The target is the DRBM domain of Ribonuclease 3 from Dechloromonas aromatica.

Target sequence: DAKTRLQEWLQGRKKALPRYHLLEATGAAHEQRFEIACEIESPALRTVGHGSSRRIAEQVAAEKALKELLA

Starting minibinder sequence: SALKEFLVAVSELMSEVAQEQDTITPEELSRKVERFARRHIGLFIEAQREEGISAEEFGDLLVDQFGDDDPNSVESIAVRLLRDALIRLAAAQ

Modelled complex:
């Protein structure tokens, strides 16, 4: 999955692990939508993902970060 | 809202335990989760009332929303411990 791949990419280069921060949670308890930032220190990069769970939002953010790192 | 405030706090707990995944012992994790639950039980109950759901329902939603595919990950273990602690503490109120 994207989070694991991102972690491995950074660890292979001896870089700090990604940090994930909840930016927003909206909706009723059964219909929550999460907005989560994935932050990388080096190279400096911040992406945002959305999802119905923390895990989904983090995966989306990590996938975006990987696409930028591998471009 | 109480729900948003509580979910932000839970997210912060999950981030903290994830950063400690290679060093935290089961005993330390259990204590950290118990302290968190005791600190935030008031907010949990307020959120529960605002949403019109039972403590059991809310606890199960937390596991669904904050756990991952690996049931043995530190986050999955932490959120199950948290669910159990919150349900117990809510029943004691």
């Amino acid at each position: 999955d994207a989070k694991t791949r991102l972690q491995e990419w950074l660890q292979g280069r001896k870089k700090a692990l990604p940090r994930y921060h909840l930016l927003e949670a909206t909706g009723a308890a059964h219909e929550q939508r999460f907005e989560i930032a994935c932050e990388i220190e080096s190279p400096a990069l911040r992406t945002v993902g959305h999802g119905s769970s923390r895990r989904i939002a983090e995966q989306v953010a990590a996938e975006k970060a990987l696409k930028e790192l591998l471009a | 809202s109480a729900l948003k405030e509580f979910l932000v706090a839970v997210s912060e707990l999950m981030s903290e335990v994830a950063q400690e995944q290679d060093t935290i012992t089961p005993e330390e994790l259990s204590r950290k989760v118990e302290r968190f639950a005791r600190r935030h039980i008031g907010l949990f109950i307020e959120a529960q009332r605002e949403e019109g759901i039972s403590a059991e329902e809310f606890g199960d939603l937390l596991v669904d929303q904050f756990g991952d595919d690996d049931p043995n990950s530190v986050e999955s273990i932490a959120v199950r411990l948290l669910r159990d602690a919150l349900i117990r503490l809510a029943a004691a109120q």

Every structure and binding outcome here is a prediction drawn from a modeled interface, not a measurement.

## Variant 1: S11D+L61I

Per the model, S11D+L61I greatly boosts affinity for the target. In binder helix 1, S11 merely rests against target L22. D11 keeps that contact, reaches target H21, hydrogen-bonds to the target L22 backbone and forms a salt bridge with target R54. In helix 3, I61 meets target A29 and H30 as leucine did. The new polar contacts suggest that aspartate matters more, although neither substitution is tested alone. This variant becomes the working design.

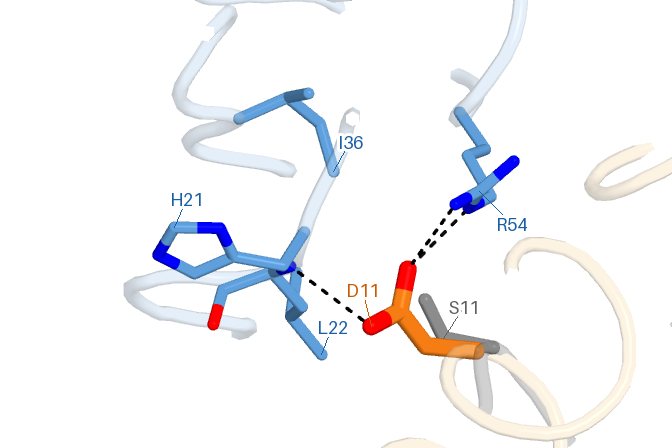
S11D beside target H21, L22, I36 and R54, with the old side chain gray, the new one orange and target residues blue. These views use one predicted model apiece and draw its polar contacts as dashes; the text follows the consensus of the predictions, so the two can differ.

## Variant 2: D11E

Versus the working design, D11E is predicted to bind far worse. Glutamate preserves the salt bridge with target R54, but loses the hydrogen bond to the target L22 backbone and brings its charge near target E58. Binder S15 also loses its bond to target R54. One extra methylene apparently puts the carboxylate out of register, and D11 stays.

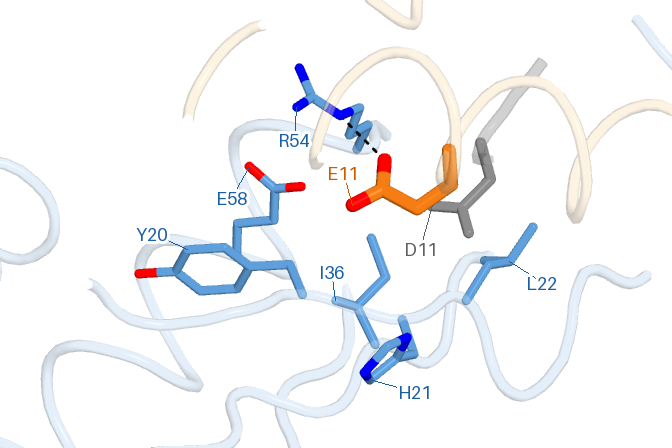
D11E among target H21, L22, R54 and E58.

## Variant 3: S15D

S15D leaves predicted binding about unchanged. In helix 1, either residue hydrogen-bonds to the backbone of target Y20. Aspartate trades serine's hydrogen bond with target R54 for a salt bridge with target R19, and the gain and loss plausibly cancel. S15 is retained.

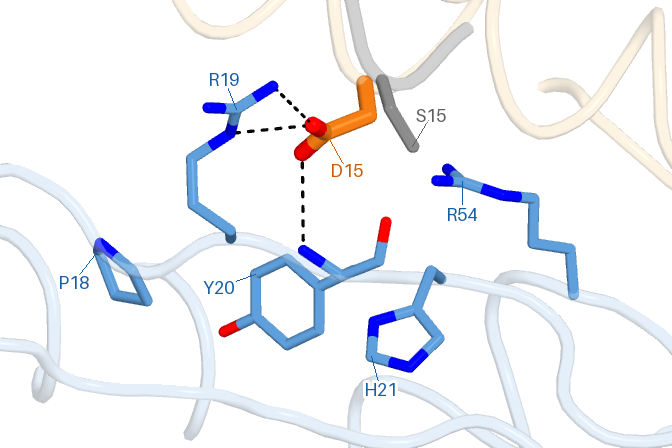
S15D near target R19, Y20 and R54.

## Variant 4: A18M+D69E

In the A18M+D69E variant, the binder's modeled hold on the target is weaker. A18, in helix 1, only grazes target L17, whereas methionine lies against target Y20. In a binder loop, E69 touches target R55 but lacks the salt bridge that D69 made, and it approaches the negative charge of target D1. That electrostatic cost may outweigh the added packing. Neither substitution is kept.

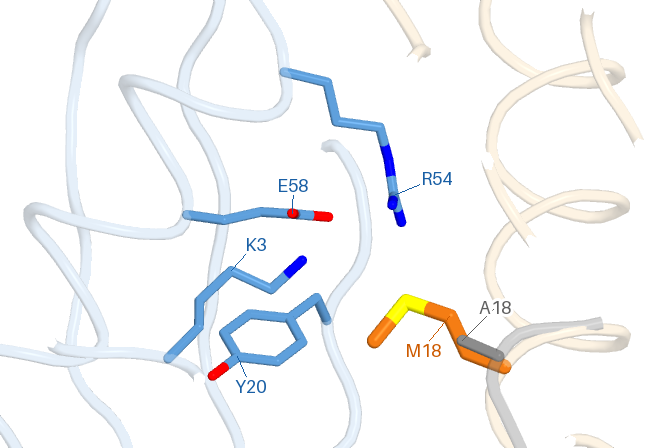
A18M with target K3, Y20, R54 and E58.

## Variant 5: V8F+I24L

According to the model, V8F+I24L raises affinity. V8, in helix 1, scarcely reaches target L22, while the phenylalanine ring spreads along L22, L23 and E24 of the target strand. Binder loop position 24 makes no lasting target contact with either side chain. The ring is therefore the likelier source of the gain, which comes despite lost polar contacts from binder Q19, Q21 and E75. Both substitutions join the working design.

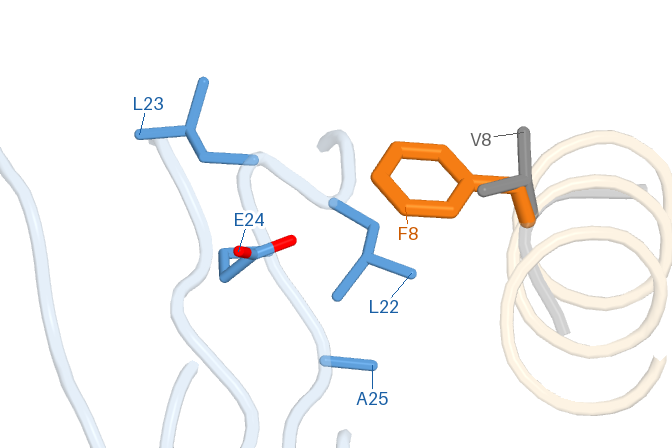
V8F alongside target L22, L23, E24 and A25.

## Variant 6: L3F+F8D

Compared with the working design, L3F+F8D is expected to bind far worse. Beforehand, L3 of helix 1 touches target A29 and F8 covers the target strand; afterward, the model cannot place the binder reliably. Aspartate would replace the ring with a negative charge near target E24, and F3 might crowd the target loop, but both explanations are conjecture. The pair is discarded.

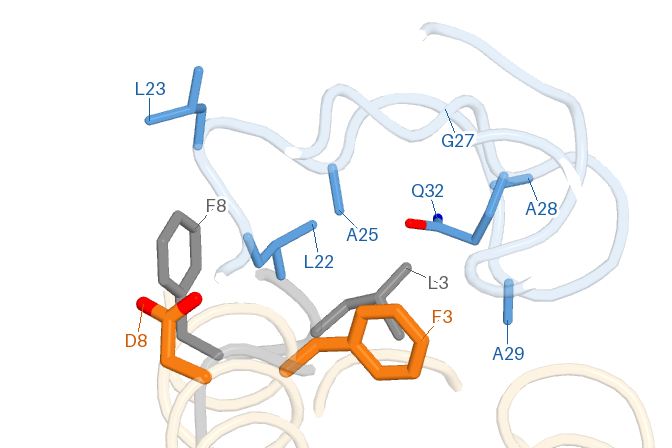
L3F+F8D with target L22, L23, A29 and Q32.

## Variant 7: Q19H

Q19H makes little difference to computed binding. Histidine takes over glutamine's role in helix 1, lying against target R19 and hydrogen-bonding to it. Either polar side chain seems adequate here, and Q19 remains.

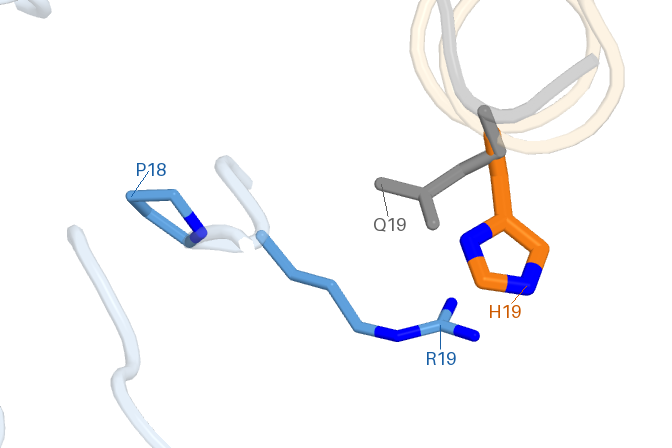
Q19H next to target P18 and R19.

## Variant 8: Q65L

With Q65L, the binder's predicted hold on the target is stronger. Both side chains extend from helix 3 to target Q32 and F34, and the backbone-to-backbone hydrogen bond with target R54 persists. Leucine gives up glutamine's hydrogen bond to the target A29 backbone. It probably compensates by being easier to bury against an aromatic ring than a polar amide is. L65 is carried forward.

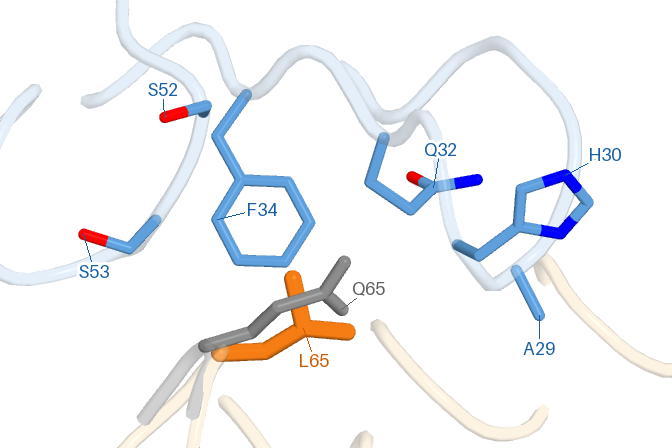
Q65L among target A29, H30, Q32 and F34.

## Variant 9: M14Y+L65D

The model indicates that M14Y+L65D sharply lowers affinity. In helix 1, Y14 leans on target R54 as methionine did. D65 still meets target F34 but loses target Q32, while contacts with target R55 shift partly from binder D68 to D69. Burying a carboxylate against a phenyl ring is the likely penalty, though tyrosine may contribute. M14 and L65 stay.

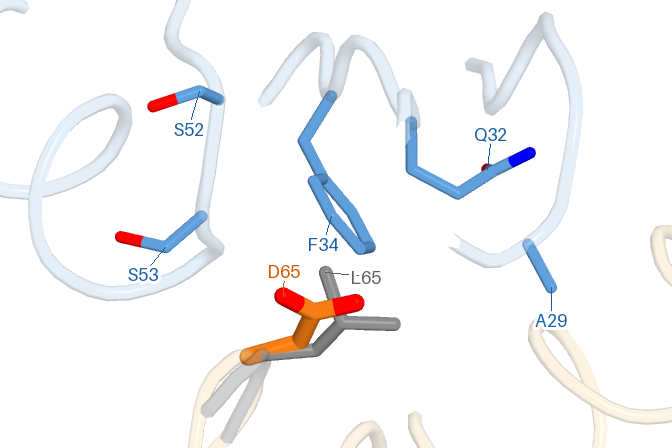
L65D with target A29, Q32 and F34.

## Variant 10: M14V

Relative to the working design, M14V is predicted to bind about equally well. The smaller valine still reaches target R54, which suggests that this contact does not need methionine's length. The substitution is not adopted.

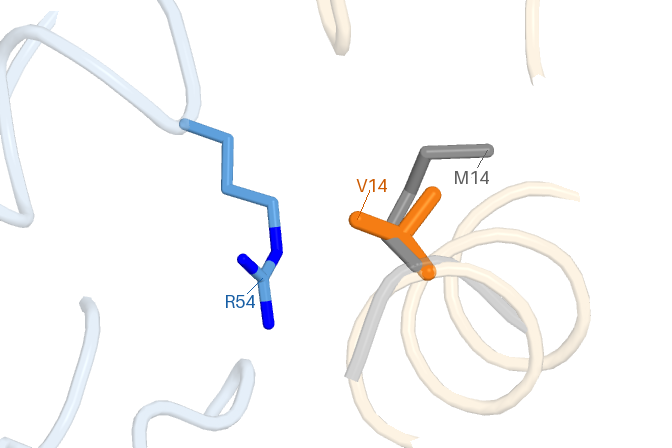
M14V beside target R54.

## Variant 11: I53V

I53V leaves modeled binding essentially as it was. I53, in a binder loop, only brushes target A29, and valine has no persistent partner on the target. Binder D69 gains a salt bridge with target R55, without evident benefit. Position 53 appears peripheral and remains isoleucine.

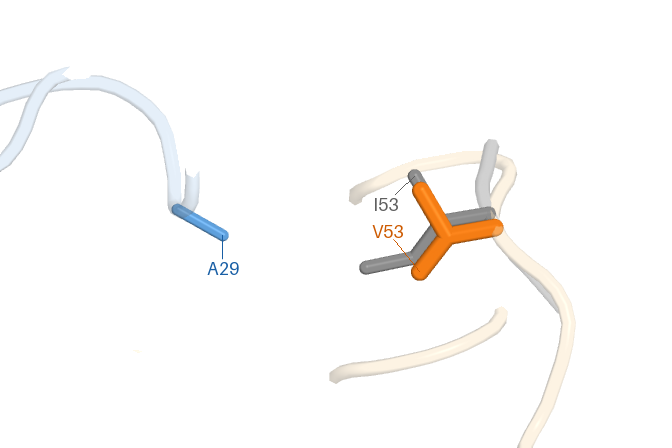
I53V near target A29.

## Variant 12: D11E+D68N

In the D11E+D68N variant, the binder's computed hold is far weaker. No dependable bound arrangement emerges, so only the old contacts can be read. D11 engages the target L22 backbone and target R54, while binder loop residue D68 pairs with target R55. D11E was already very costly alone, so the effect of neutralizing D68 cannot be separated. Both aspartates are retained.

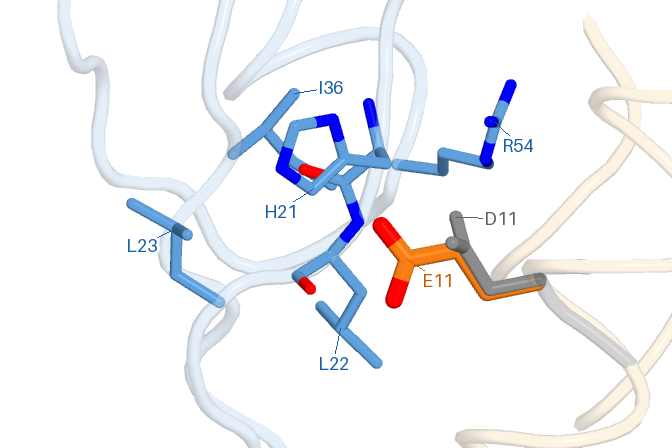
D11E, laid onto the earlier design's pose, with target H21, L22 and R54.

## Variant 13: D11P+D64E

Per the model, D11P+D64E greatly reduces affinity. The binder's placement becomes uncertain. Proline removes the carboxylate that bonds to target L22 and R54 and, lacking an amide hydrogen, may distort helix 1. D64, in helix 3, makes only glancing contact with target S53, so its replacement is the less likely cause. Neither substitution is kept.

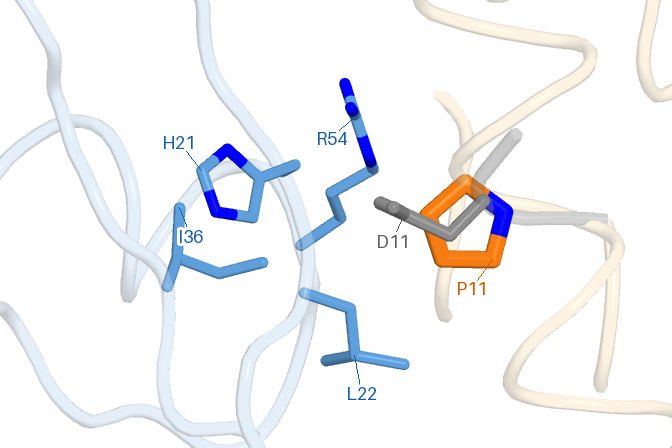
D11P, superposed on the earlier design's pose, with target H21, L22, I36 and R54.

## Variant 14: K4M+L7Q

Against the working design, K4M+L7Q is expected to bind much worse. In helix 1, K4 forms a salt bridge with target E24 and L7 sits against target Q32. The variant yields no trustworthy complex for comparison. Methionine cannot maintain the charge pair, and glutamine makes a nonpolar contact residue polar, so either could be responsible. K4 and L7 stay.

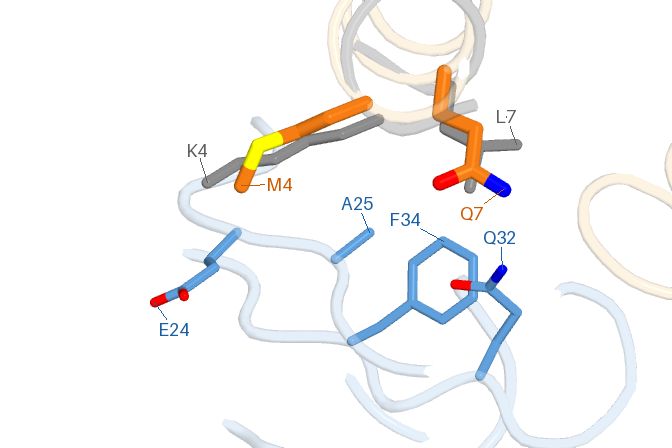
K4M+L7Q with target E24, A25, Q32 and F34.

## Variant 15: D11Q+M14W

D11Q+M14W severely weakens predicted binding. Q11 still touches target L22 and finds a hydrogen bond to target E58, but forfeits the bond to the target L22 backbone and the salt bridge with target R54. W14 keeps methionine's contact with target R54, while binder S15 and Q19 lose hydrogen bonds. Disruption of the network around D11 would fit the other results at that position, though tryptophan's bulk may add to it. The pair is set aside.

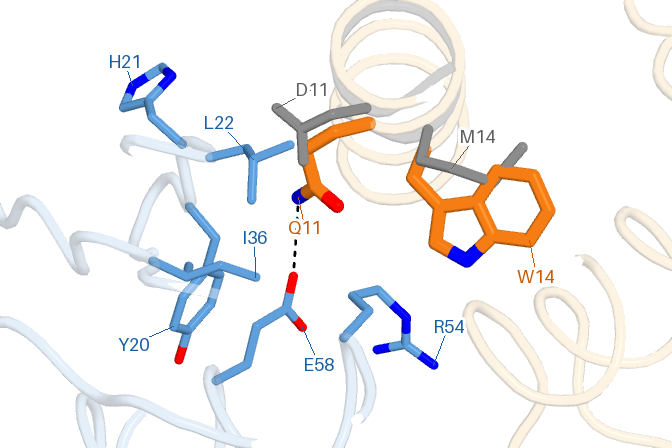
D11Q+M14W among target H21, L22, R54 and E58.

## Variant 16: D64P

With D64P, the binder's modeled hold on the target is weaker. Both residues only skim target S53, so the contacts do not explain the result. Proline may unsettle helix 3 just before binder L65 and F66, which lie against target F34. D64 remains.

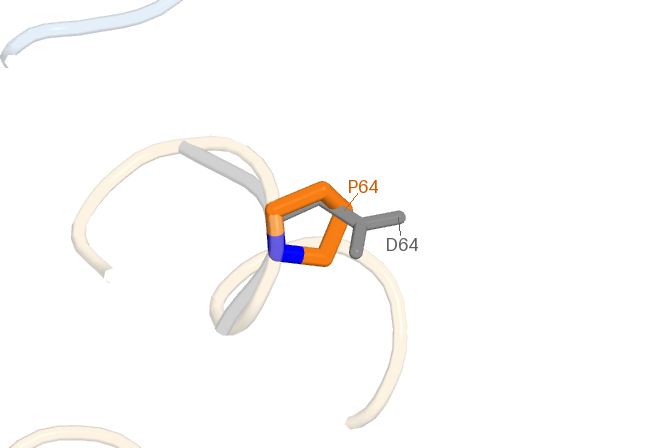
D64P, with no target residue close enough to be drawn.

## Variant 17: E75W

The model suggests that E75W lowers affinity. E75, in helix 4, is at the edge of contact with target K3, and tryptophan finds no stable partner. Binder D69 meanwhile gains a salt bridge with target R55, so the contacts give no clear cause. Lost long-range attraction to target K3 is one possibility. E75 is retained.

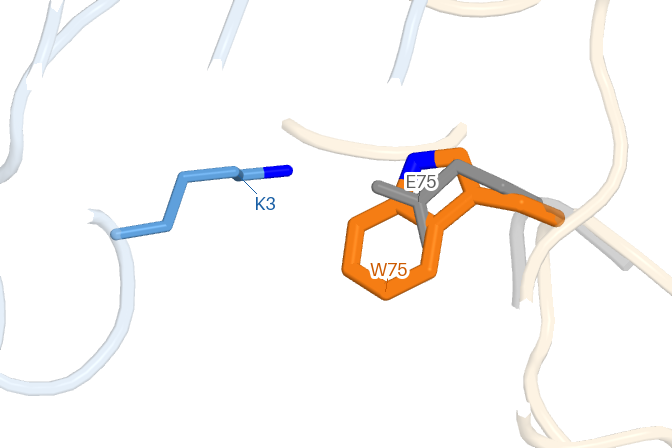
E75W near target K3.

## Variant 18: I61L+L65W

Versus the working design, I61L+L65W is predicted to bind worse. W65 reaches target A29 as well as Q32 and F34, but L61 has only slight contact with target A29 and H30. Binder F66 loses target F34, binder M14 loses target R54, and binder D68 loses its salt bridge with target R55. The large indole may displace its neighbors, although it is not tested alone. I61 and L65 stay.

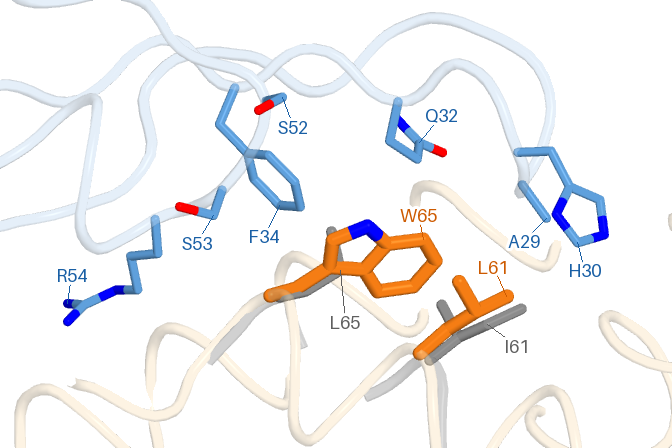
I61L+L65W among target A29, H30, Q32, F34 and R54.

## Variant 19: E51M+D68Q

E51M+D68Q greatly weakens computed binding. In helix 2, M51 still touches target A29 but lacks glutamate's hydrogen bond to its backbone. Q68 stays against target R55, exchanging the salt bridge for a hydrogen bond to target E58. Binder D69 pairs with target R55 instead, but comes near the like-charged target D1. Either lost carboxylate could account for the drop, and neither substitution is kept.

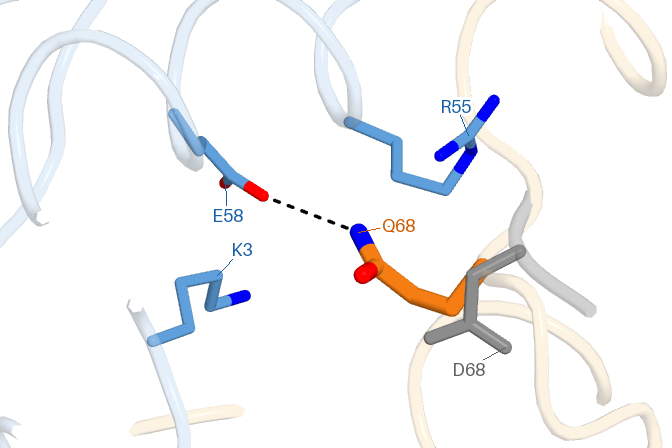
D68Q with target K3, R55 and E58.

## The resulting design

The best design overall is variant 8, which carries V8F+S11D+I24L+L61I+Q65L and is predicted to bind far better than the starting minibinder.

Final sequence: SALKEFLFAVDELMSEVAQEQDTLTPEELSRKVERFARRHIGLFIEAQREEGISAEEFGDILVDLFGDDDPNSVESIAVRLLRDALIRLAAAQ

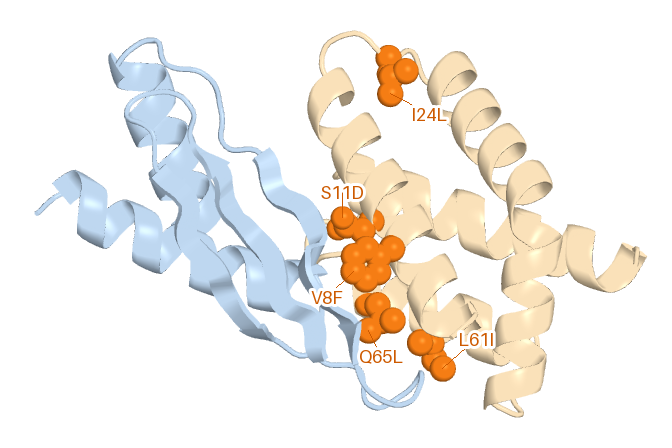
The final complex, with the target pale blue, the binder pale orange and side chains that differ from the start as orange spheres.

## What the target wants from a binder

Along binder helix 1, the predictions most clearly favor aspartate at position 11, whose length and charge appear to suit both the target L22 backbone and target R54. They also favor an aromatic ring at position 8, over target L22 to E24, and retention of lysine at 4 and leucine at 7, though that evidence comes from paired substitutions.

On helix 3, the preferred residue at position 65 is leucine, a medium-sized nonpolar side chain that joins binder F66 against target F34, while binder I61 covers target A29 and H30. Carboxylates at binder positions 51 and 68, facing the target A29 backbone and target R55, are favored at least as a pair. Binder positions 14, 15, 19 and 53 tolerate the modest single changes tried.

The predictions argue against lengthening or neutralizing binder D11, putting negative charge at positions 8 or 65, and bringing carboxylates near target D1 or E58. They likewise disfavor proline in the interface helices and tryptophan at binder positions 65 or 75.